# Reading a nanobody interface on an MscS-domain protein, one change at a time

The chemical problem here is a mixed surface. The target site is mostly helical, with greasy side chains (Ile24, Trp25, Leu32, Trp80) set among charged ones of both signs: Asp18 and Glu28 on one hand, Arg22, Lys29, Arg63 and Lys64 on the other. A binder has to cover the greasy parts without burying a charge that has no partner, and it has to put each charge of its own near an opposite one.

The target is a bacterial mechanosensitive ion channel MscS domain-containing protein, and the binder is a nanobody. Both are numbered sequentially along the chains shown.

Target sequence: MDNRIENLSLKDLVELHDRIARRIWELEKGKLSEKLGEFQIGDRVNFQSEGKTVSGTVIRVNRKTLSVRSQEGYWYVAPWAVTKTS

Starting nanobody: QVQLQESGGGLVQAGESLRLSCAASGGTLSLGAMGWFRQAPGKEREFVASIILITGKTYAMDFVKGRFTISRDNSKNTLYLQMNSLKPEDTAVYYCAATYGPKGLDDEEIYLYWGQGTQVTVSS

This is the structural model for those sequences.
Amino acid sequence: MDNRIENLSLKDLVELHDRIARRIWELEKGKLSEKLGEFQIGDRVNFQSEGKTVSGTVIRVNRKTLSVRSQEGYWYVAPWAVTKTS
Amino acid sequence: QVQLQESGGGLVQAGESLRLSCAASGGTLSLGAMGWFRQAPGKEREFVASIILITGKTYAMDFVKGRFTISRDNSKNTLYLQMNSLKPEDTAVYYCAATYGPKGLDDEEIYLYWGQGTQVTVSS
Repeated sequence: MDNRIENLSLKDLVELHDRIARRIWELEKGKLSEKLGEFQIGDRVNFQSEGKTVSGTVIRVNRKTLSVRSQEGYWYVAPWAVTKTS
Repeated sequence: QVQLQESGGGLVQAGESLRLSCAASGGTLSLGAMGWFRQAPGKEREFVASIILITGKTYAMDFVKGRFTISRDNSKNTLYLQMNSLKPEDTAVYYCAATYGPKGLDDEEIYLYWGQGTQVTVSS
């Protein structure tokens, strides 16, 4: 099969794009998992919500987020959005 | 890394409108889709609407069709949710999310990057 983009049908181009997107997704999921591995239950963290700093404790490390308990309640927070404070 | 920050939530009366924003930063060039989810107290998080970033094609749940509009400002990497005719049952934390894949856009498992949420409260 000719791999040059100019020779692919619309259907083939859509399929190739989908395969590329899935591969990028797999690689980026791996990076996300690695970042999450920097956290453990009990870590103190800060993050921003509506322009305010929220402080809390990590109570669970999920597959894509951290579960954080604060005085304001319970949060799902992206690991890249938090700063460890302890 | 991709970071998402929601804003625009608040307390409104039933029948009023509200526009949510989600600012995306860090490594956003390869993103395939973005979407909105919501979680009401005591309920599971549920899909609201999504947009394929390259084509602008949107998908929305039937319960919000005609009332909510998802859109994007490409020049600012900002996703919007325009919410009209709000009802008390729309009260929830609204989350912005992003992914690389165009398929399964109603499935939260496809979305890799999430904002921390913005509270929308609709009083009767």

Nothing here was measured at the bench: the structures and the binding outcomes are all computational predictions.

In the starting model, the nanobody's third loop (CDR3) did most of the work. Its Tyr100 and Leu112 lay against target Trp25 and Glu28, its Lys103 paired with target Asp18, and its Glu109 paired with target Arg63 and Lys64. Framework residues Gln1 and Gln3 rested on target Trp80. Each mutant below is compared with the incumbent, meaning the best design at that point.

## 1. Leu112 to Tyr

Binder Leu112 sits late in CDR3, where its side chain packed against target Trp25, Glu28 and Lys29. The change swapped a compact greasy side chain for a larger aromatic one with a hydroxyl.

Here's the takeaway for Leu112 to Tyr: binding deteriorates sharply, according to the prediction. The incumbent stayed in place.

The model gave no reliable placement for this mutant, so its new contacts can't be read. A plausible inference is that the bulkier ring did not suit the space leucine had filled.

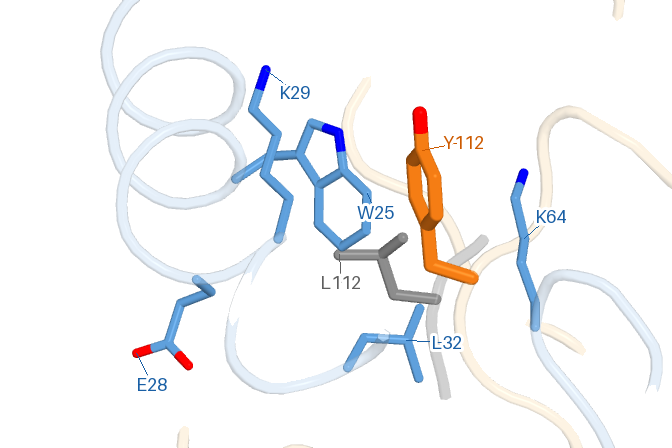
Binder Leu112 to Tyr beside target Trp25, Glu28 and Lys29, with the old side chain in gray, the new one in orange and the target's residues in blue. The close-ups each come from a single predicted structure, whose polar contacts are dashed; the text counts only contacts that most of the models share.

## 2. Thr99 to Trp, Glu109 to Asp, Ile110 to Tyr, Tyr111 to Asp

All four positions are in CDR3. Binder Thr99 only grazed target Trp25. Glu109 formed salt bridges with target Arg63 and Lys64, plus a backbone hydrogen bond to Lys64. The backbones of Ile110 and Tyr111 bonded to target Trp25 and Lys64, respectively.

Applied to this binder, the four changes together were predicted to be severely detrimental to binding the target. The incumbent was kept.

No trustworthy arrangement emerged, and the blame can't be divided among the four. Asp109 kept the negative charge but on a shorter side chain, which may have reached the target's basic pair less well.

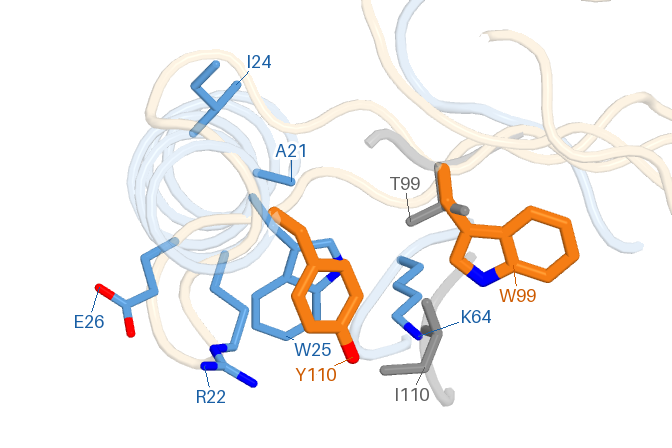
Binder Thr99 to Trp and Ile110 to Tyr, laid onto the earlier design's pose near target Trp25 and Lys64.

## 3. Gly101 to Leu

Binder Gly101, near the start of CDR3, has no side chain and made only slight contact with target Ala21. The change put a branched, greasy side chain there.

The Gly101 to Leu mutant was predicted to show stronger binding than the incumbent. It became the new incumbent.

In the model, Leu101 packed against target Ala21, Arg22 and Trp25. The likely reason is simple: a greasy side chain now covered a surface that glycine had left largely bare.

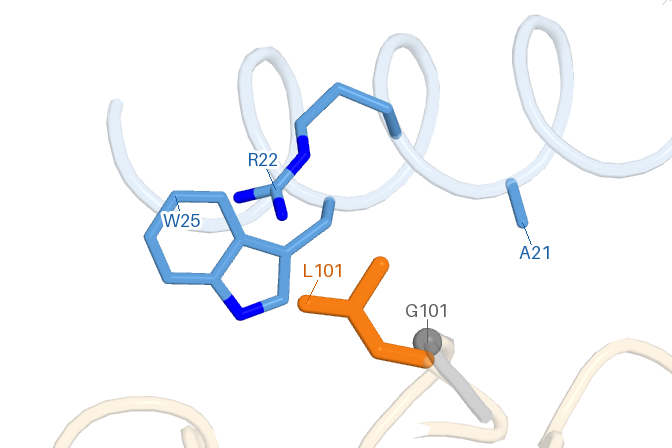
Binder Gly101 to Leu beside target Ala21, Arg22 and Trp25.

## 4. Leu101 to Val, Glu108 to Arg, Ile110 to Leu, Tyr111 to Asp

This mutant trimmed the newly added Leu101, which was packed on target Ala21, Arg22 and Trp25. It also changed three neighbors whose backbones held the target: Glu108 and Tyr111 at Lys64, and Ile110 at Trp25.

Here's the takeaway for this set of four: predicted binding deteriorates by a wide margin. The incumbent, with Leu101, carried on.

The model could not place the mutant dependably. Arg108 brought a positive charge close to the target's own Lys64, which may have hurt, but the set doesn't show which change mattered.

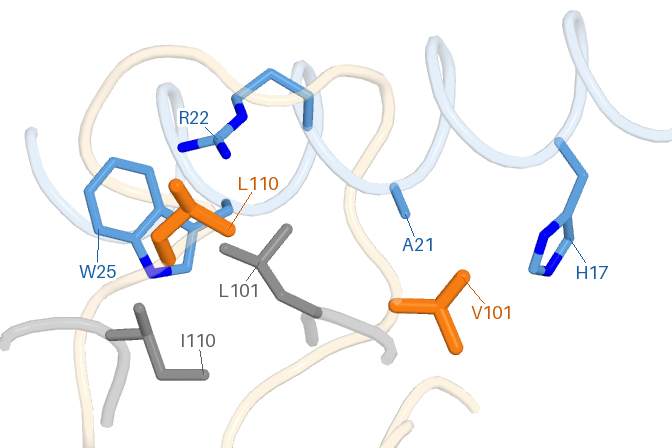
Binder Leu101 to Val and Ile110 to Leu, laid onto the earlier design's pose near target Ala21, Arg22 and Trp25.

## 5. Tyr100 to Phe

Binder Tyr100 packed against target Ile24, Trp25 and Glu28. The change removed only its hydroxyl and kept the aromatic ring.

Applied to this binder, Tyr100 to Phe was predicted to be neutral for binding the target. The incumbent kept its tyrosine.

Phe100 packed against the same three target residues. That suggests the ring supplied most of what this position offered, with the hydroxyl adding little.

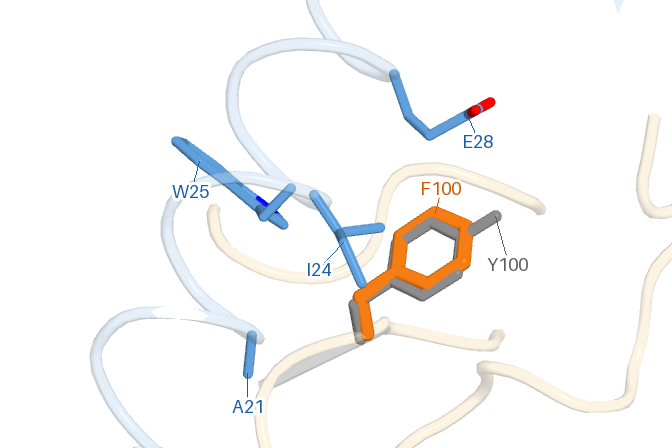
Binder Tyr100 to Phe beside target Ile24, Trp25 and Glu28.

## 6. Ile110 to Tyr

Binder Ile110 held target Trp25 through a backbone hydrogen bond; its side chain had no listed contact. The change made that side chain larger, aromatic and more polar.

The Ile110 to Tyr mutant was predicted to show weaker binding than the incumbent, so it was not carried forward.

The backbone bond to target Trp25 was still there, so the contacts don't explain the loss. The extra bulk may have been poorly tolerated, but that is only a guess.

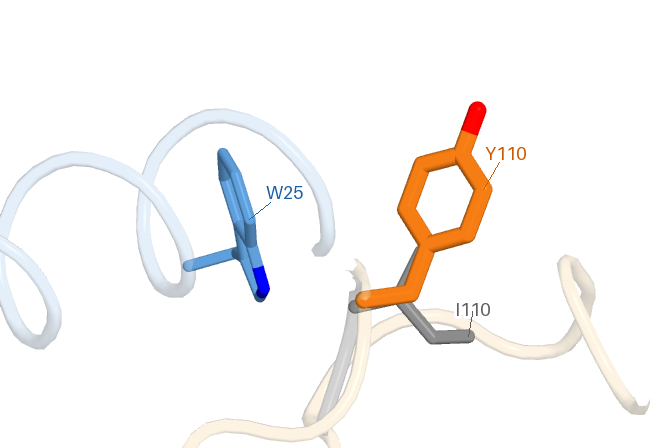
Binder Ile110 to Tyr beside target Trp25.

## 7. Ile54 to Leu

Binder Ile54 is in the second loop, CDR2, and made marginal contact with target His17. The change kept the side chain greasy and about the same size, with different branching.

Here's the takeaway for Ile54 to Leu: binding holds steady in the prediction. The incumbent was unchanged.

Leu54 had no lasting contact with the target. Since so little was there to lose, a flat result is unsurprising.

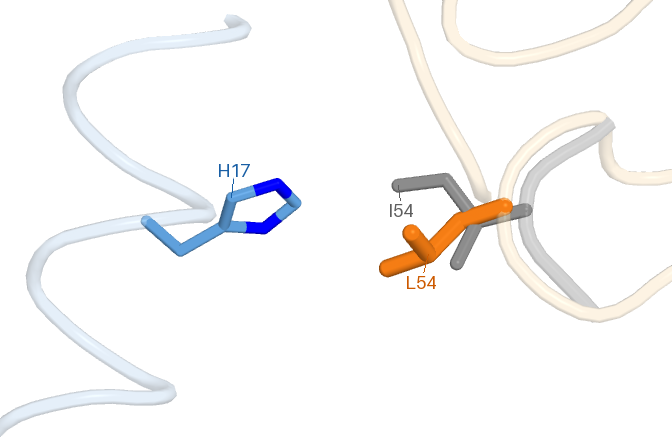
Binder Ile54 to Leu near target His17.

## 8. Tyr100 to Asp, Leu101 to Trp, Ile110 to Gln, Tyr111 to Glu

Binder Tyr100 and Leu101 together covered target Ile24, Trp25, Glu28, Ala21 and Arg22. Ile110 and Tyr111 contributed backbone bonds to target Trp25 and Lys64.

Applied to this binder, the combination was predicted to be highly detrimental to binding the target. The incumbent remained.

The model offered no dependable contacts to read. Asp100 would have swapped a ring for a negative charge near greasy Ile24 and like-charged Glu28, a plausible problem, though not one isolated here.

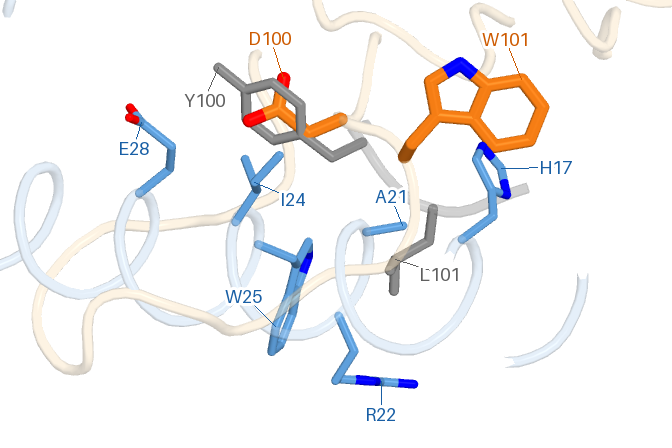
Binder Tyr100 to Asp and Leu101 to Trp, laid onto the earlier design's pose near target Ala21, Ile24, Trp25 and Glu28.

## 9. Ile54 to Gln, Lys103 to Arg, Glu109 to Lys, Tyr113 to Arg

Binder Ile54 was marginal, but the other three were engaged. Lys103 paired with target Asp18, Glu109 paired with target Arg63 and Lys64 and also bonded to Lys64 through its backbone, and Tyr113 hydrogen-bonded to target Glu28 while packing on Trp80.

The four-change mutant was predicted to show far weaker binding than the incumbent, which stayed put.

Its pose was too uncertain to interpret. Glu109 to Lys reversed the charge facing two basic target residues, so repulsion is a reasonable suspect; the other changes could also have contributed.

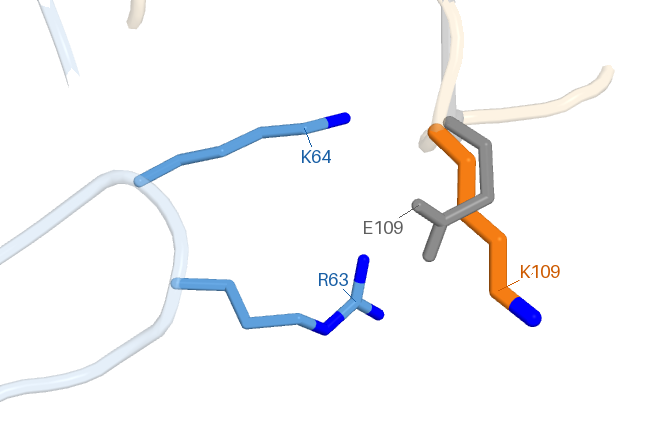
Binder Glu109 to Lys, laid onto the earlier design's pose near target Arg63 and Lys64.

## 10. Leu101 to Asp

Binder Leu101 packed on target Ala21, Arg22 and Trp25. This change tested a short, negatively charged side chain in its place.

Here's the takeaway for Leu101 to Asp: binding deteriorates, on the model's estimate. Leu101 stayed in the incumbent.

Asp101 gained a salt bridge with target Arg22 and still packed on Trp25, but contact with Ala21 went, as did the backbone bond from binder Tyr111 to target Lys64. The new charge pair apparently did not make up for the lost greasy cover and backbone bond.

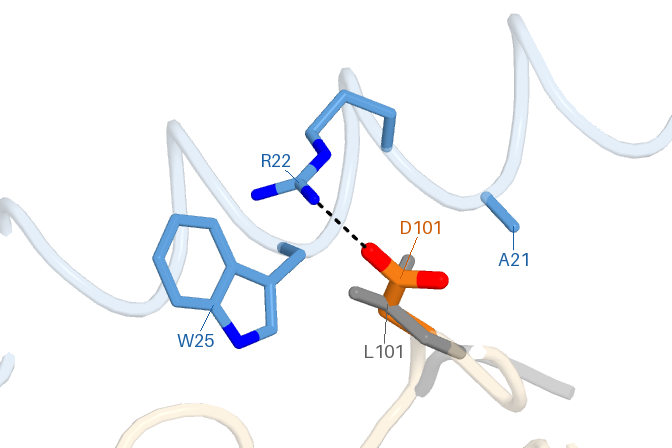
Binder Leu101 to Asp beside target Ala21, Arg22 and Trp25.

## 11. Lys103 to Tyr

Binder Lys103 formed a salt bridge with target Asp18. The change gave up its positive charge for an aromatic ring.

Applied to this binder, Lys103 to Tyr was predicted to be neutral for binding the target. The incumbent kept its lysine.

Tyr103 packed against Asp18 instead of pairing with it. The new contact may have offset the lost salt bridge, or that salt bridge may have been worth little.

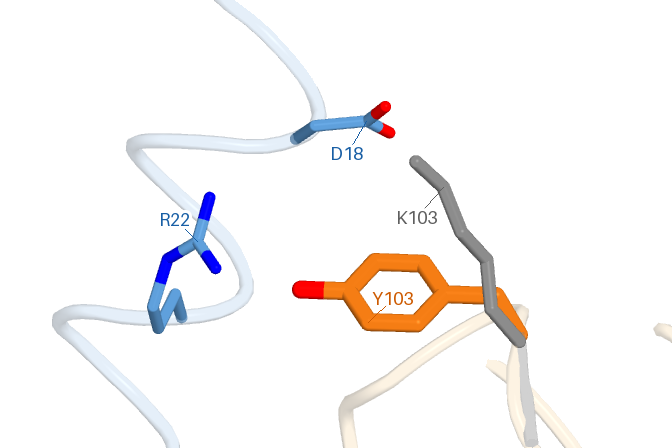
Binder Lys103 to Tyr beside target Asp18 and Arg22.

## 12. Glu108 to Trp

Binder Glu108 bonded to target Lys64 through its backbone, with no listed role for its acidic side chain. The change installed a large aromatic side chain.

The Glu108 to Trp mutant was predicted to show stronger binding than the incumbent, and it took over that role.

Trp108 kept the backbone bond and also packed on Lys64. That added contact from a large aromatic side chain is the likely source of the predicted gain.

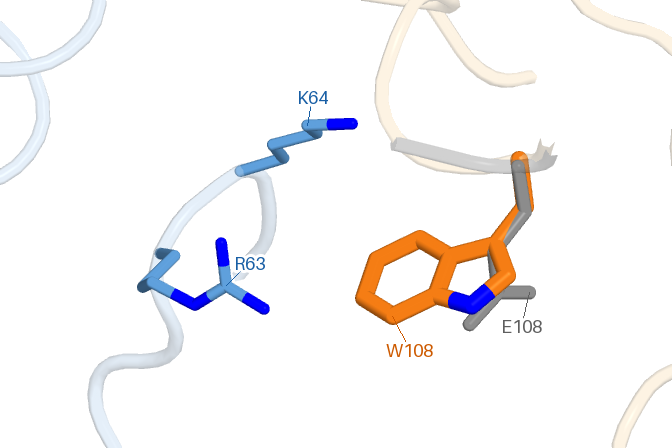
Binder Glu108 to Trp beside target Arg63 and Lys64.

## 13. Lys103 to His, Glu109 to Arg, Ile110 to Tyr, Tyr111 to Asp

Here binder Lys103 paired with target Asp18, and Glu109 paired with target Arg63 and Lys64. The backbones of Glu109 and Tyr111 also bonded to Lys64, and that of Ile110 to Trp25.

Here's the takeaway for these four changes: binding deteriorates drastically, if the prediction holds. The incumbent, with Trp108, was retained.

No contacts could be assigned with confidence. Arg109 again set positive charge against positive charge, and Tyr110 had already looked unfavorable alone, but their shares can't be separated.

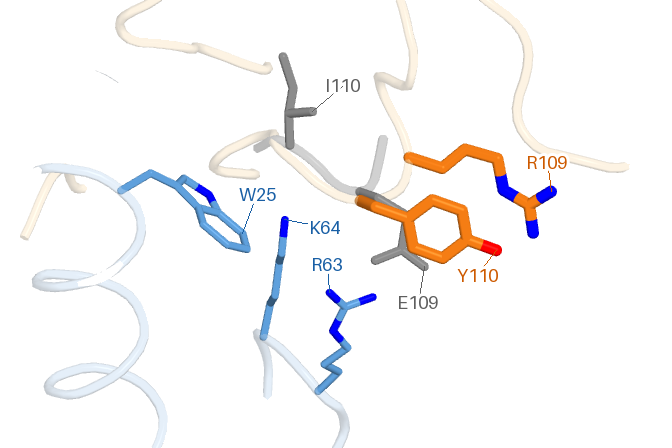
Binder Glu109 to Arg and Ile110 to Tyr near target Trp25, Arg63 and Lys64.

## 14. Tyr100 to Asp, Trp108 to Gln, Glu109 to Val, Tyr111 to Pro

Binder Tyr100 covered target Ile24, Trp25 and Glu28. Trp108 packed on Lys64, Glu109 paired with Arg63 and Lys64, and the backbones of 108, 109 and 111 all bonded to Lys64.

Applied to this binder, the set was predicted to be profoundly detrimental to binding the target. The incumbent survived.

The modelled placement was again unreliable. Val109 had no charge to offer the target's basic pair, which may have contributed alongside the other three changes.

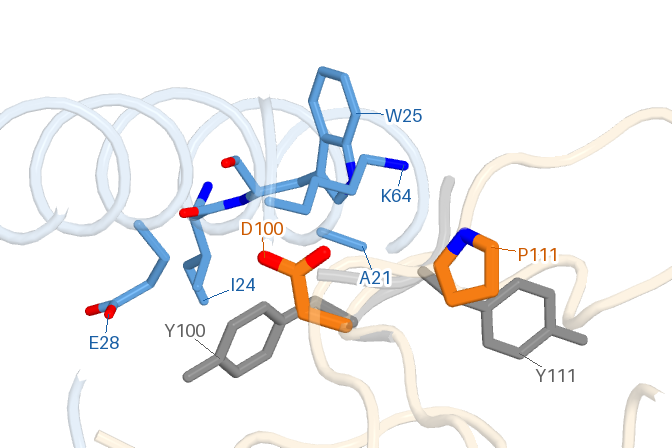
Binder Tyr100 to Asp and Tyr111 to Pro, laid onto the earlier design's pose near target Ile24, Trp25, Glu28 and Lys64.

## 15. Leu29 to Ser, Ser30 to Ile, Pro102 to Arg, Gly104 to Pro

Binder Leu29 and Ser30, in the first loop (CDR1), had no lasting target contact, and neither did Gly104 in CDR3. Pro102 only brushed target Asp18 and Ala21.

The four-change mutant was predicted to show stronger binding than the incumbent, and it replaced it.

Ile30 now packed on target Ile24, and Arg102 formed a salt bridge with Asp18, while binder Lys103 lost its own. Ser29 and Pro104 stayed out of contact. The greasy and charged pairings look like sensible contributors, but the gain belongs to the set.

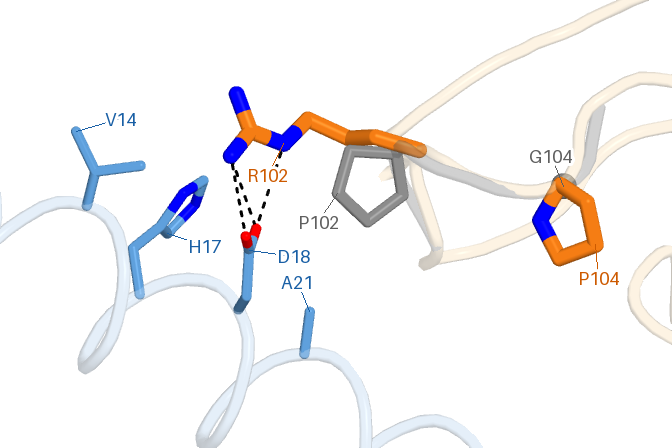
Binder Pro102 to Arg and Gly104 to Pro near target Asp18 and Ala21.

## 16. Leu112 to Phe

Binder Leu112 now packed on target Trp25, Glu28, Lys29 and Leu32. Phenylalanine kept the greasy character but brought a larger, flat ring.

Here's the takeaway for Leu112 to Phe: binding deteriorates heavily in the prediction. Leu112 stayed in the incumbent.

The model could not settle this mutant's contacts. As with tyrosine here, added bulk is the likeliest problem; phenylalanine has no hydroxyl to blame.

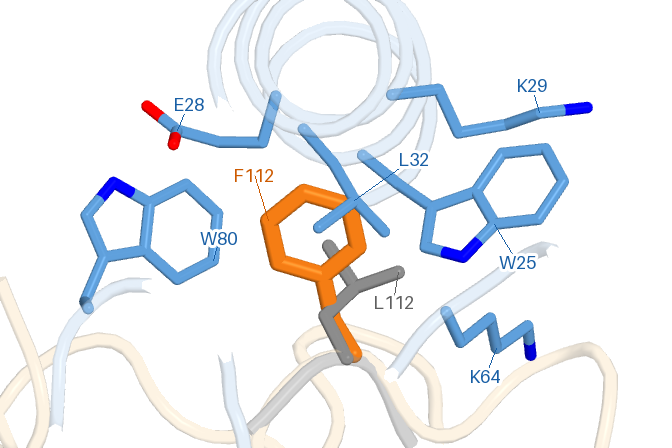
Binder Leu112 to Phe near target Trp25, Glu28, Lys29 and Leu32.

## 17. Leu101 to Phe

Binder Leu101 packed on target Ala21, Arg22 and Trp25. The change traded its branched side chain for an aromatic ring.

Applied to this binder, Leu101 to Phe was predicted to be detrimental to binding the target. The incumbent held.

Phe101 touched the same three residues, and binder Gly8 even gained a backbone bond to target Glu50. The contacts therefore don't account for the drop; a poorer fit of the ring is possible.

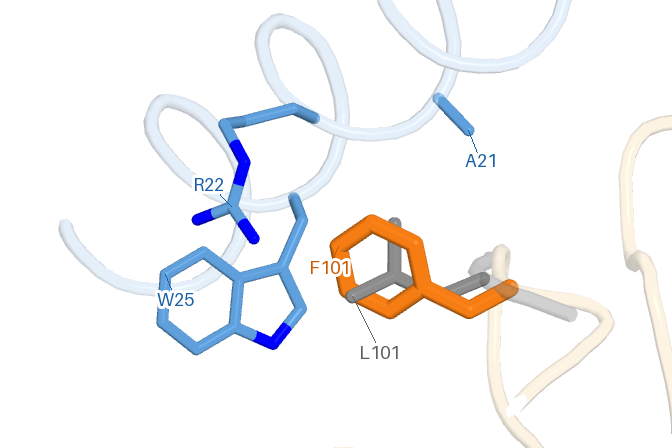
Binder Leu101 to Phe beside target Ala21, Arg22 and Trp25.

## The best design and what this target wants

The overall best was the mutant from trial 15, which also carried Leu101 and Trp108. Its predicted binding was far better than that of the starting nanobody.

Final nanobody: QVQLQESGGGLVQAGESLRLSCAASGGTSILGAMGWFRQAPGKEREFVASIILITGKTYAMDFVKGRFTISRDNSKNTLYLQMNSLKPEDTAVYYCAATYLRKPLDDWEIYLYWGQGTQVTVSS

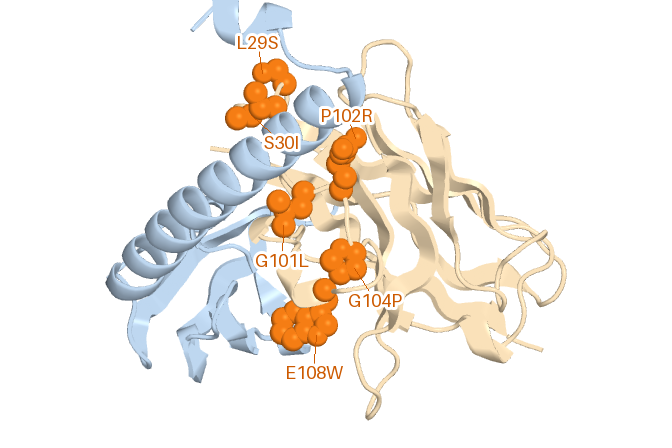
The whole final complex, with the target in pale blue, the binder in pale orange, and the side chains that differ from the start as orange spheres.

The predictions favor a greasy core built from CDR3. Position 112 wants leucine against target Trp25, Glu28, Lys29 and Leu32; both larger aromatics failed badly there on their own. Position 101 also favors leucine over glycine, aspartate or phenylalanine. Valine and tryptophan were tried there only within failed sets, so they remain unresolved. Position 100 wants an aromatic ring, and tyrosine and phenylalanine looked equivalent.

Near target Arg63 and Lys64, keep the acidic Glu109. Every replacement came in a failed group, so the case for it rests on its salt bridge and on charge logic. Tryptophan was preferred at 108, although its packing on Lys64 is not listed in the final model, where only the backbone bond remains. Leave Ile110 and Tyr111 alone as well: their backbones hold the target, tyrosine at 110 was unfavorable by itself, and changes at 111 appeared only in failed sets.

Target Asp18 accepts a positive partner, now Arg102, but the neutral result for Tyr103 warns against counting on any one salt bridge. Ile30 is a reasonable greasy partner for target Ile24, though its own contribution was never isolated.

Avoid added bulk at 112, avoid placing positive charge against Arg63 and Lys64, and be wary of altering several CDR3 contacts at once.